Client: What is the target, and where does the binder sit?

Consultant: It is an EthD domain-containing protein from Nocardiaceae. The site is largely helical, mixing charged side chains with nonpolar patches. Every structure and binding outcome here is computed, not measured.

Client: The target sequence is: MITLTMLLTKRDDLTDEEFRRYYEERHVPLVARLVKARPVSYVRHHRLDNDLARRLATGRGDTVDKETTAITHITFATRTDAEHLIEAMLEPSVREALAADEGRFIAEGGIRWLTTGDPDDDSPS

The starting minibinder, 93 residues long, is: QEAAEEENLSSEELVALAEELAEENGVDFEEFLAFMYEKFGYSKLGEEYEEIEDPEKRVNLAAAIIAMAYWDYGGEDMSYEEFLQKILEELQQ

The two are predicted to dock like this:
């Protein structure tokens, strides 16, 4: 399987709760209207306001990520399915609508992308 | 509970509601939609909408514009129908 991952940074003027509510209640439904691709999964992980990561990182001499507000995973069975989603998201009307709505809760430049998965599943079609 | 369920209208249902309300008020639907994307600052998105010929894509984008306007207006406090009526009143002033 192949996973597209978004690392999201909220706007400075929002709380984590305000970001989460907007994302889940407003932005996710908007995406569903505009993007008809059917991934295997579409999962959002919201950061928690606790000390678990800080305690572990401090004990190990590691750092804690202070920038990332949420992590989103979009998983596909095949590379071809991932390519279809990318094409749908880059359609000019879709790209424009998503960018406008992202500006309501995501900081400028606050989306960082990567892909993960088994290299054996990363075969061009 | 019912207000929250109403905000989960499909794109086709949302656009049909907006079309019905526009017709009842003697307003052209495309003019009504344009008022929304101009009022809320989505004019670039409105330009993209005007270029779409595929009916399904037009409905999906029209519904997205209405949903964005609804949320920007303060939608948690009202239904889509209440929002659209208020916008029609503003258009006709």
């Amino acid at each position: 399987m192949i996973t597209l991952t978004m690392l999201l940074t909220k706007r400075d003027d929002l709380t984590d709760e305000e970001f989460r509510r907007y994302y889940e209640e407003r932005h996710v439904p908007l995406v569903a209207r505009l993007v008809k691709a059917r991934p295997v999964s579409y999962v959002r992980h919201h950061r928690l306001d606790n000390d678990l990561a800080r305690r572990l990182a401090t004990g190990r001499g590691d750092t804690v990520d202070k920038e990332t507000t949420a992590i989103t995973h979009i998983t596909f069975a095949t590379r071809t399915d991932a390519e279809h989603l990318i094409e749908a998201m880059l359609e000019p009307s879709v790209r424009e609508a998503l960018a406008a709505d992202e500006g309501r809760f995501i900081a400028e430049g606050g989306i960082r992308w990567l892909t993960t998965g088994d290299p054996d599943d990363d075969s061009p079609s | 509970q019912e207000a929250a369920e109403e905000e989960n209208l499909s794109s086709e249902e949302l656009v049909a509601l907006a079309e019905e309300l526009a017709e009842e008020n003697g307003v052209d639907f495309e003019e009504f939609l344009a008022f929304m994307y101009e009022k809320f600052g989505y004019s670039k998105l409105g330009e993209e909408y005007e270029e779409i010929e595929d009916p399904e894509k037009r409905v999906n984008l029209a519904a997205a514009i209405i949903a964005m306007a609804y949320w920007d207006y303060g939608g948690e406090d009202m239904s889509y129908e209440e929002f659209l009526q208020k916008i029609l009143e503003e258009l006709q002033q």

The first round is S11N. Binder Ser11, in helix 1, hydrogen-bonds to target Arg33. What happens?

Consultant: Predicted affinity rises sharply, making this the current lead. Asn11 keeps that bond, reaches Arg33's backbone too, and rests against the residue, probably because its longer amide fits more closely. Binder Tyr42 also gains a hydrogen bond to target Arg104.

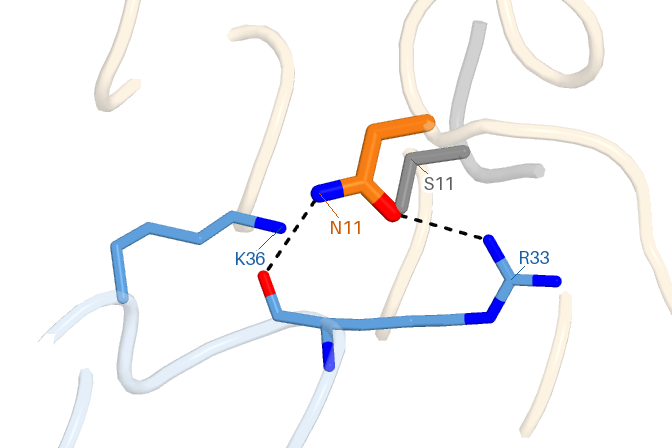
S11N beside target Arg33 and Lys36, with the old side chain gray, the new one orange and target residues blue. These views use one predicted model apiece and draw its polar contacts as dashes; the description keeps to bonds found in a majority of the models.

Client: And Y80E, in helix 5, where the tyrosine just grazes target Arg33?

Consultant: The modelled interaction gets weaker, although Glu80 forms a salt bridge with Arg33. The ring may provide support that a charge pair cannot replace.

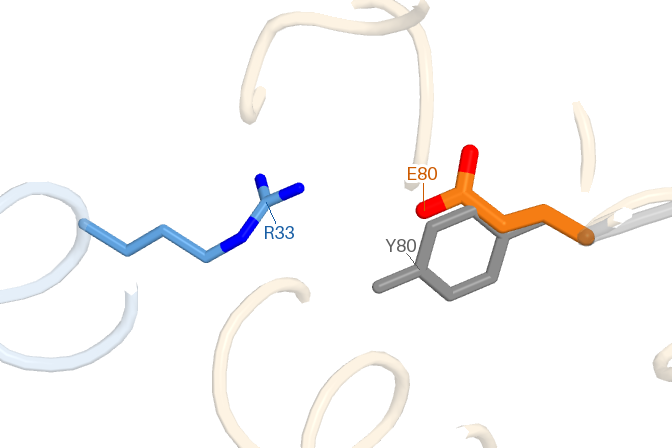
Y80E beside target Arg33.

Client: N11K+Y42F changes the residues hydrogen-bonded to target Arg33 and Arg104. How does it fare?

Consultant: Predicted affinity is far lower, and the binder cannot be placed reliably. Lysine may repel Arg33, and phenylalanine lacks the bonding hydroxyl, but their effects cannot be separated.

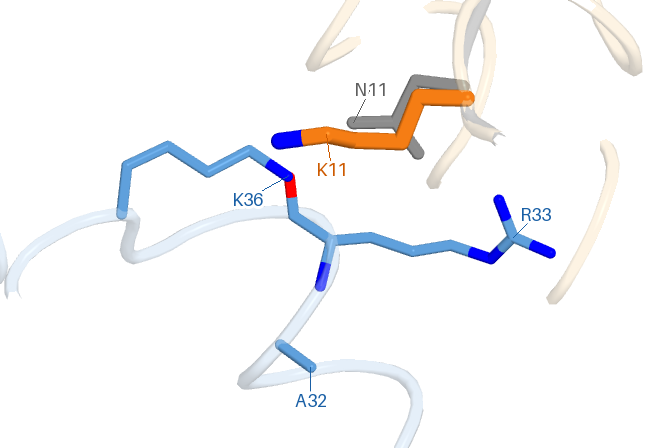
N11K, overlaid on the earlier pose, near target Ala32, Arg33 and Lys36.

Client: What about K44R+L45Y in helix 3? Both old residues touch target Glu96, and the leucine also meets Ala97.

Consultant: Predicted affinity falls steeply. Arg44 hardly reaches Glu96, while Tyr45 hydrogen-bonds to the target backbone at Glu96 and Ala97 and contacts Ala100. Binder Glu48 ends up near the like-charged Glu96, so repulsion may offset the new bonds.

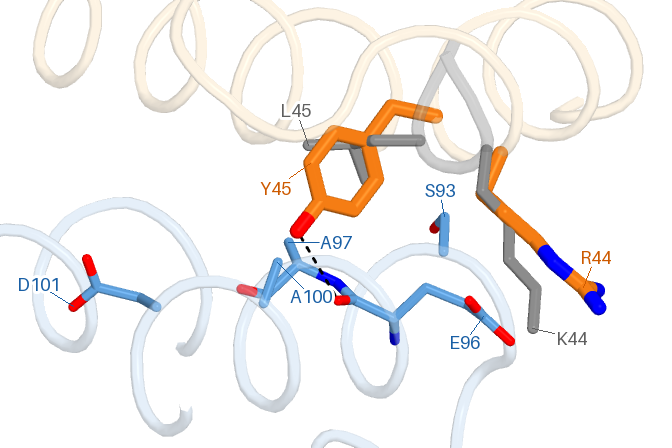
K44R+L45Y near target Glu96, Ala97 and Ala100.

Client: What does N11E do, replacing the asparagine bonded to target Arg33?

Consultant: The modelled interaction gets much weaker, with no dependable pose. Opposite charge is apparently not enough: unlike asparagine, a glutamate side chain cannot donate a hydrogen bond to a backbone carbonyl.

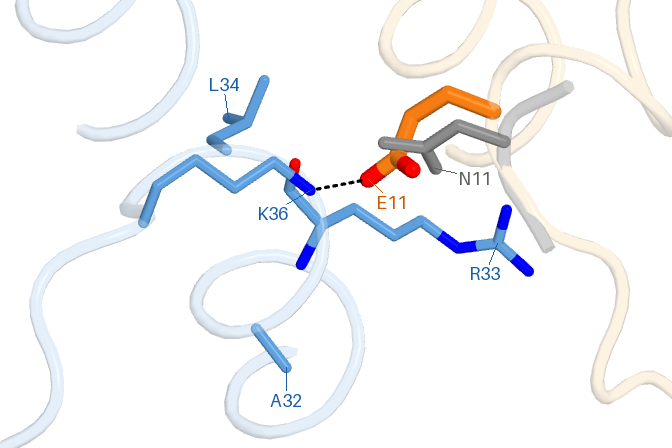
N11E near target Ala32, Arg33, Leu34 and Lys36.

Client: In helix 4, binder Ala67 lies against target Arg33. What follows from A67G?

Consultant: Predicted affinity is lower. That contact disappears, as does the bond from binder Tyr42 to target Arg104. Glycine removes the methyl group and may also loosen the helix.

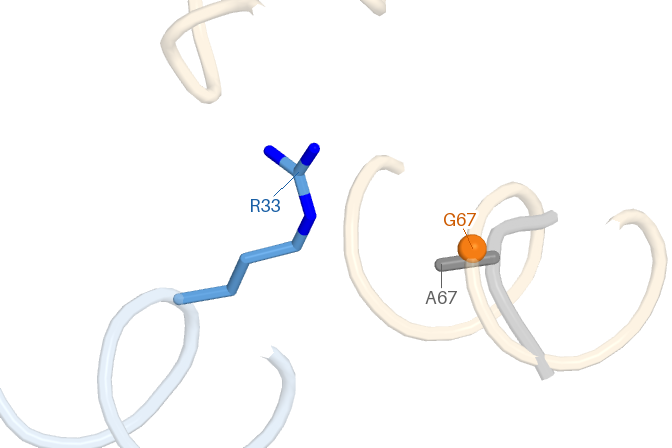
A67G beside target Arg33.

Client: Y80R returns to the tyrosine skimming target Arg33. What is the result?

Consultant: A large fall in predicted affinity. Arg80 puts positive charge beside Arg33, probably adding repulsion to the cost of losing the ring, which would explain why it fares worse than glutamate.

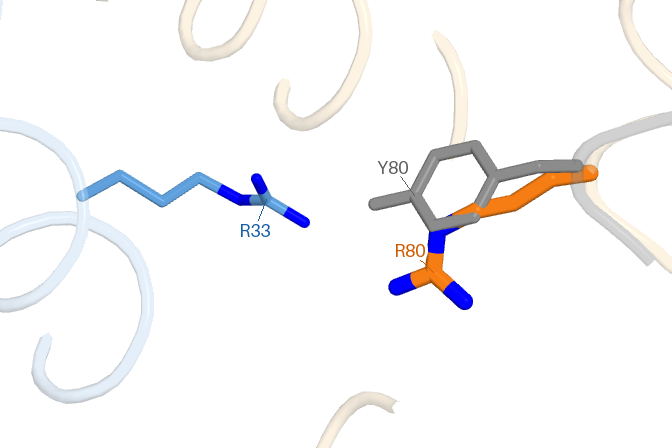
Y80R beside target Arg33.

Client: And L9M+L61R? The backbone of binder Leu9, in a loop, bonds to target Arg33, while Leu61 in helix 4 touches target Ser93.

Consultant: Predicted affinity is much lower, and the pose is uncertain. Methionine could keep a backbone bond, so a long, charged arginine at a packing position is the likelier cause, though neither substitution appears alone.

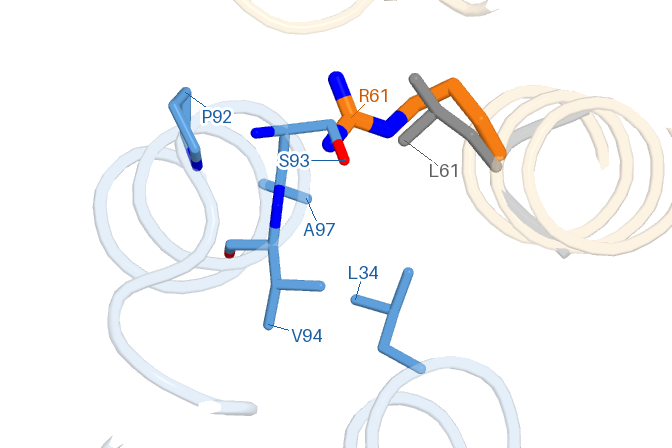
L61R, overlaid on the earlier pose, near target Leu34, Ser93 and Ala97.

Client: Binder Asn60, in helix 4, lightly brushes target Arg33, Leu34 and Lys36. How does N60I do?

Consultant: The modelled interaction gets far weaker. Ile60 settles against Leu34 and Lys36, but binder Tyr42 loses its bond to target Arg104. A polar side chain may suit these charged surroundings better.

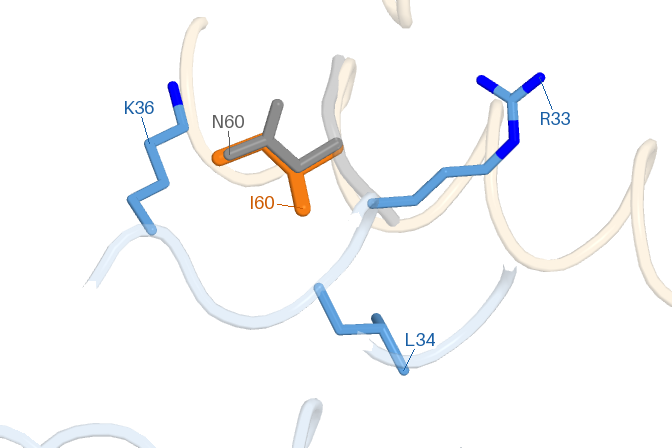
N60I near target Arg33, Leu34 and Lys36.

Client: E48L+N60D changes that same asparagine and a helix 3 glutamate lying against target Pro92, Ser93 and Glu96. What happens?

Consultant: Predicted affinity is higher, and this becomes the current lead. Leu48 keeps those contacts without placing negative charge near Glu96, and Asp60 forms a salt bridge with target Lys36. Either or both could account for the gain.

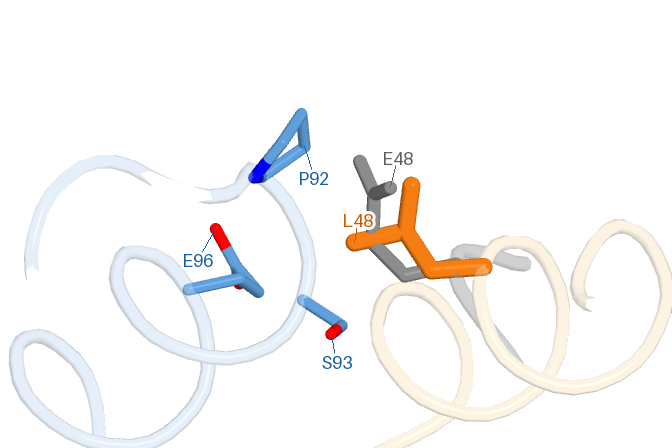
E48L near target Pro92, Ser93 and Glu96.

Client: What about Y42S, at the helix 3 tyrosine bonded to target Arg104?

Consultant: Predicted affinity falls. Ser42 scarcely meets Arg104, and nearby packing shifts. Although the backbone of binder Gly41 picks up a bond to Arg104, tyrosine's reach seems to matter.

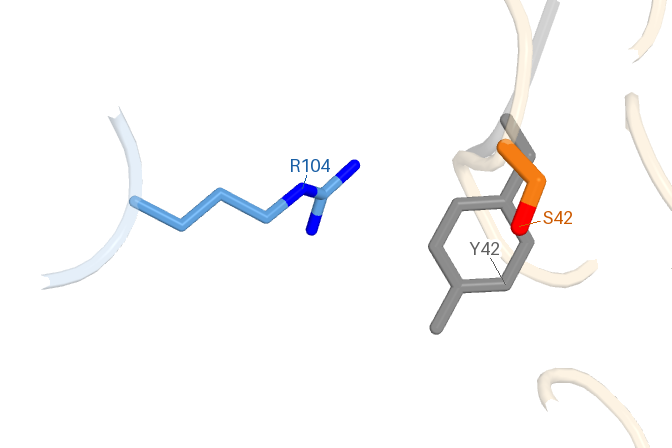
Y42S beside target Arg104, with the old binder overlaid on the new pose.

Client: And E7Q, at a loop position with no lasting target contact?

Consultant: Predicted affinity is essentially unchanged. Gln7 also stays clear of the target, and the current lead stands.

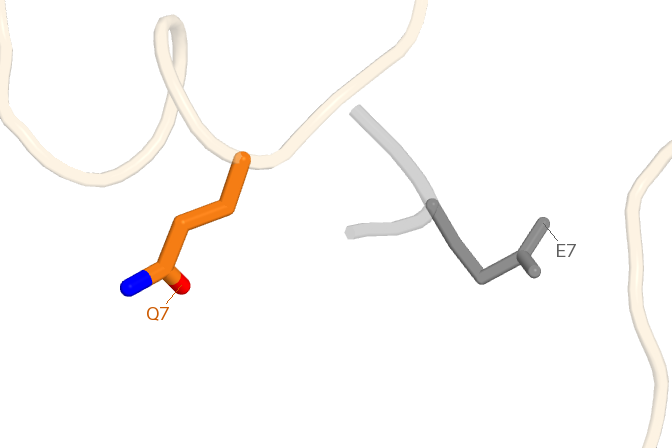
E7Q, with the old binder overlaid on the new pose and no target residue nearby.

Client: Binder Ala3 is another loop residue without a steady partner. What does A3I do?

Consultant: The modelled interaction stays about as strong, and the substitution is not kept. Ile3 finds no partner either. Elsewhere, binder Lys57 gains packing against target Glu91, while binder Glu76 loses its salt bridge to target Arg21.

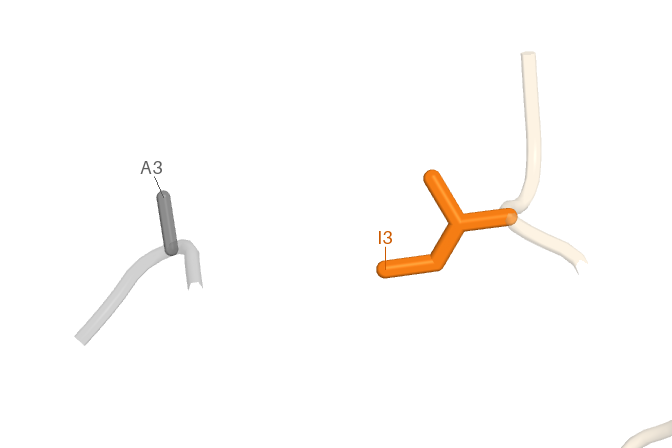
A3I, with the old binder overlaid on the new pose and no target residue in range.

Client: How about I87M, in helix 5 and off the interface?

Consultant: Predicted affinity holds about level, so the current lead remains. Met87 makes no stable contact, and salt bridges to target Glu96 and Arg21 drop out at no evident cost.

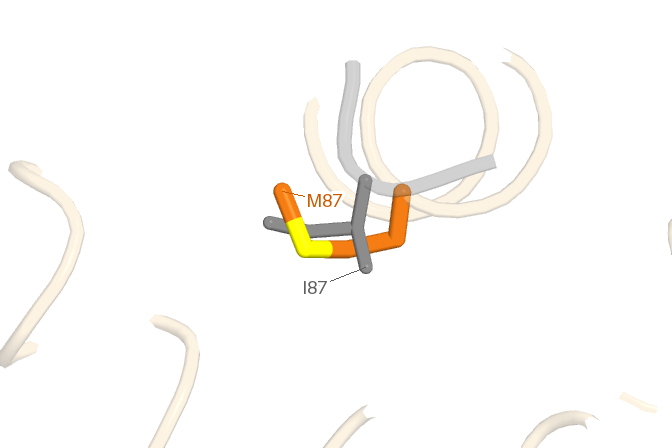
I87M, with no target residue close enough to show.

Client: In the current lead, Lys44 lies along target Glu96 and forms a salt bridge with it. What comes of K44N?

Consultant: The modelled interaction gets weaker. Asn44 only grazes Glu96, and binder Leu48 loses target Pro92. Since the bridge vanishes harmlessly in the previous round, lysine's long, packable chain may matter as well as its charge.

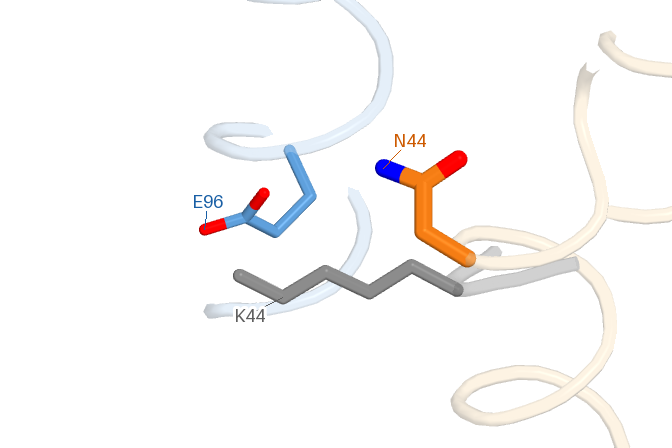
K44N beside target Glu96.

Client: And L48S, where the leucine covers target Pro92, Ser93 and Glu96?

Consultant: Predicted affinity is lower. Ser48 touches Ser93 and hydrogen-bonds to Glu96 but loses Pro92, suggesting that nonpolar coverage is worth more here than the added bond.

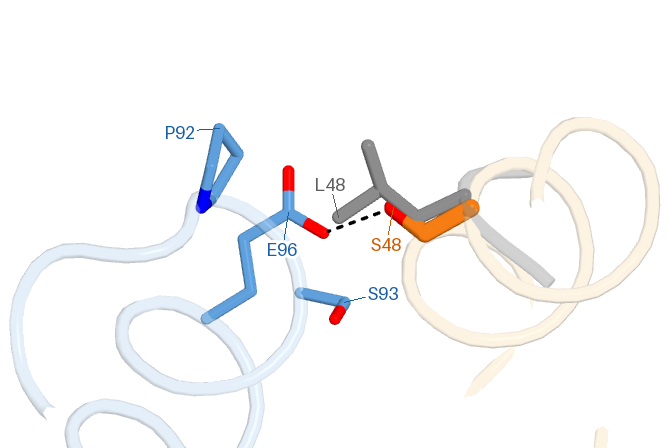
L48S near target Pro92, Ser93 and Glu96.

Client: G41I+E81T alters a loop and helix 5, at positions with no steady target contact. How does this round go?

Consultant: Predicted affinity falls. Neither new residue engages the target, yet binder Tyr42 and Lys44 lose their bonds to target Arg104 and Glu96. Replacing the flexible glycine might disturb neighbouring helix 3, though E81T could contribute.

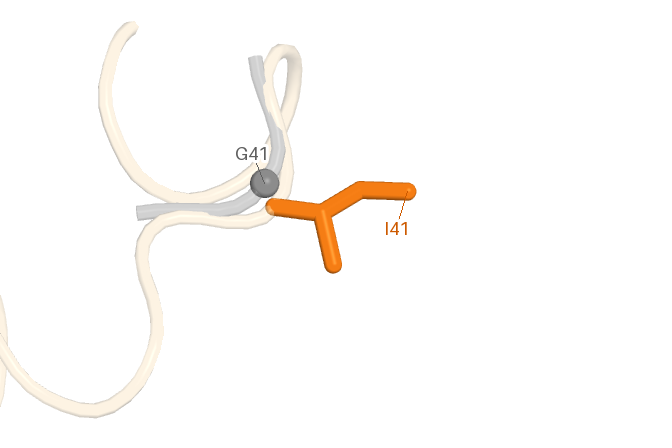
G41I, with no target residue nearby.

Client: What of L45A+D60Y? The leucine rests on target Glu96 and Ala97, and the aspartate pairs with target Lys36.

Consultant: The modelled interaction gets much weaker, leaving no trustworthy pose. Alanine offers less packing surface and tyrosine swaps charge for bulk, so either could be responsible.

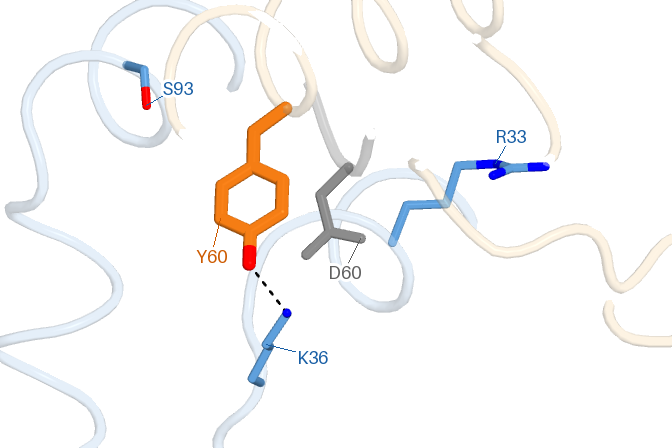
D60Y near target Arg33, Lys36 and Ser93.

Client: And A3I+A67E, changing the free loop alanine and the one against target Arg33?

Consultant: Predicted affinity is about the same, and the pair is not carried forward. Glu67 keeps the contact and adds a salt bridge to Arg33, which also gains a hydrogen bond from binder Tyr80. The contacts do not explain the lack of benefit.

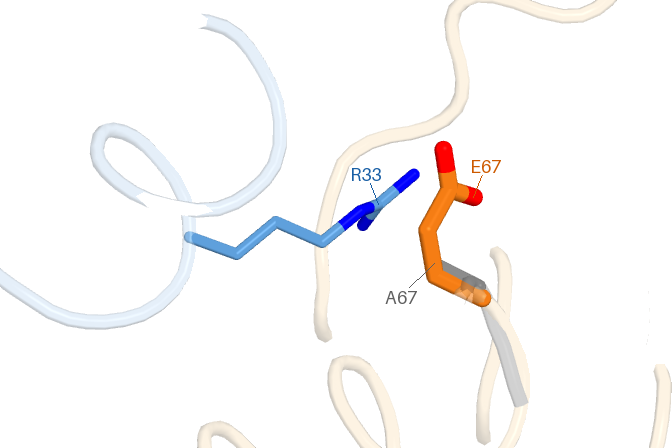
A67E beside target Arg33.

Client: Which design is best overall?

Consultant: S11N+E48L+N60D, whose predicted affinity is far higher than the starting design's. Its sequence is: QEAAEEENLSNEELVALAEELAEENGVDFEEFLAFMYEKFGYSKLGELYEEIEDPEKRVDLAAAIIAMAYWDYGGEDMSYEEFLQKILEELQQ

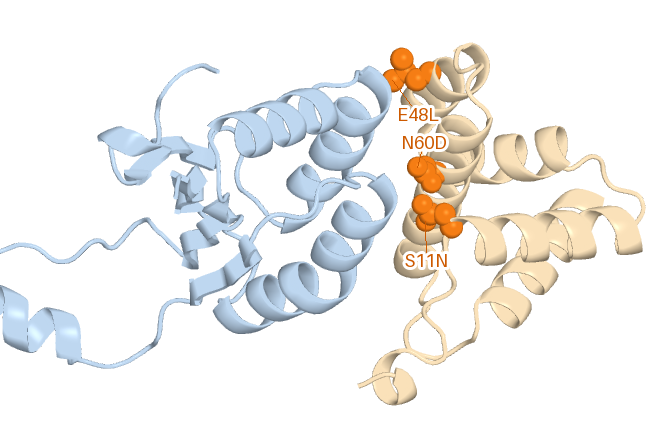
The final complex, with the target pale blue, the binder pale orange and side chains that differ from the start as orange spheres.

Client: So what does this target want from a binder?

Consultant: Around target Arg33, the predictions favor binder Asn11, whose amide reaches the target backbone, along with Tyr80 and a side chain at position 67 that keeps contact. In helix 3, they favor Tyr42 reaching target Arg104, the long Lys44 against target Glu96, and nonpolar Leu48 over target Pro92. Binder Asp60 facing target Lys36, and the binder's packing leucines at 45 and 61, also look useful, though that evidence comes from paired substitutions. Binder Ala64, Met68 and Trp71 cover target Leu34, Leu30 and Arg26, but are never varied.

The predictions disfavor charged residues at binder positions 11 and 80, isoleucine at 60, and shortening the side chains that reach the target. Extra salt bridges or hydrogen bonds do not reliably raise predicted affinity, especially when they cost existing packing.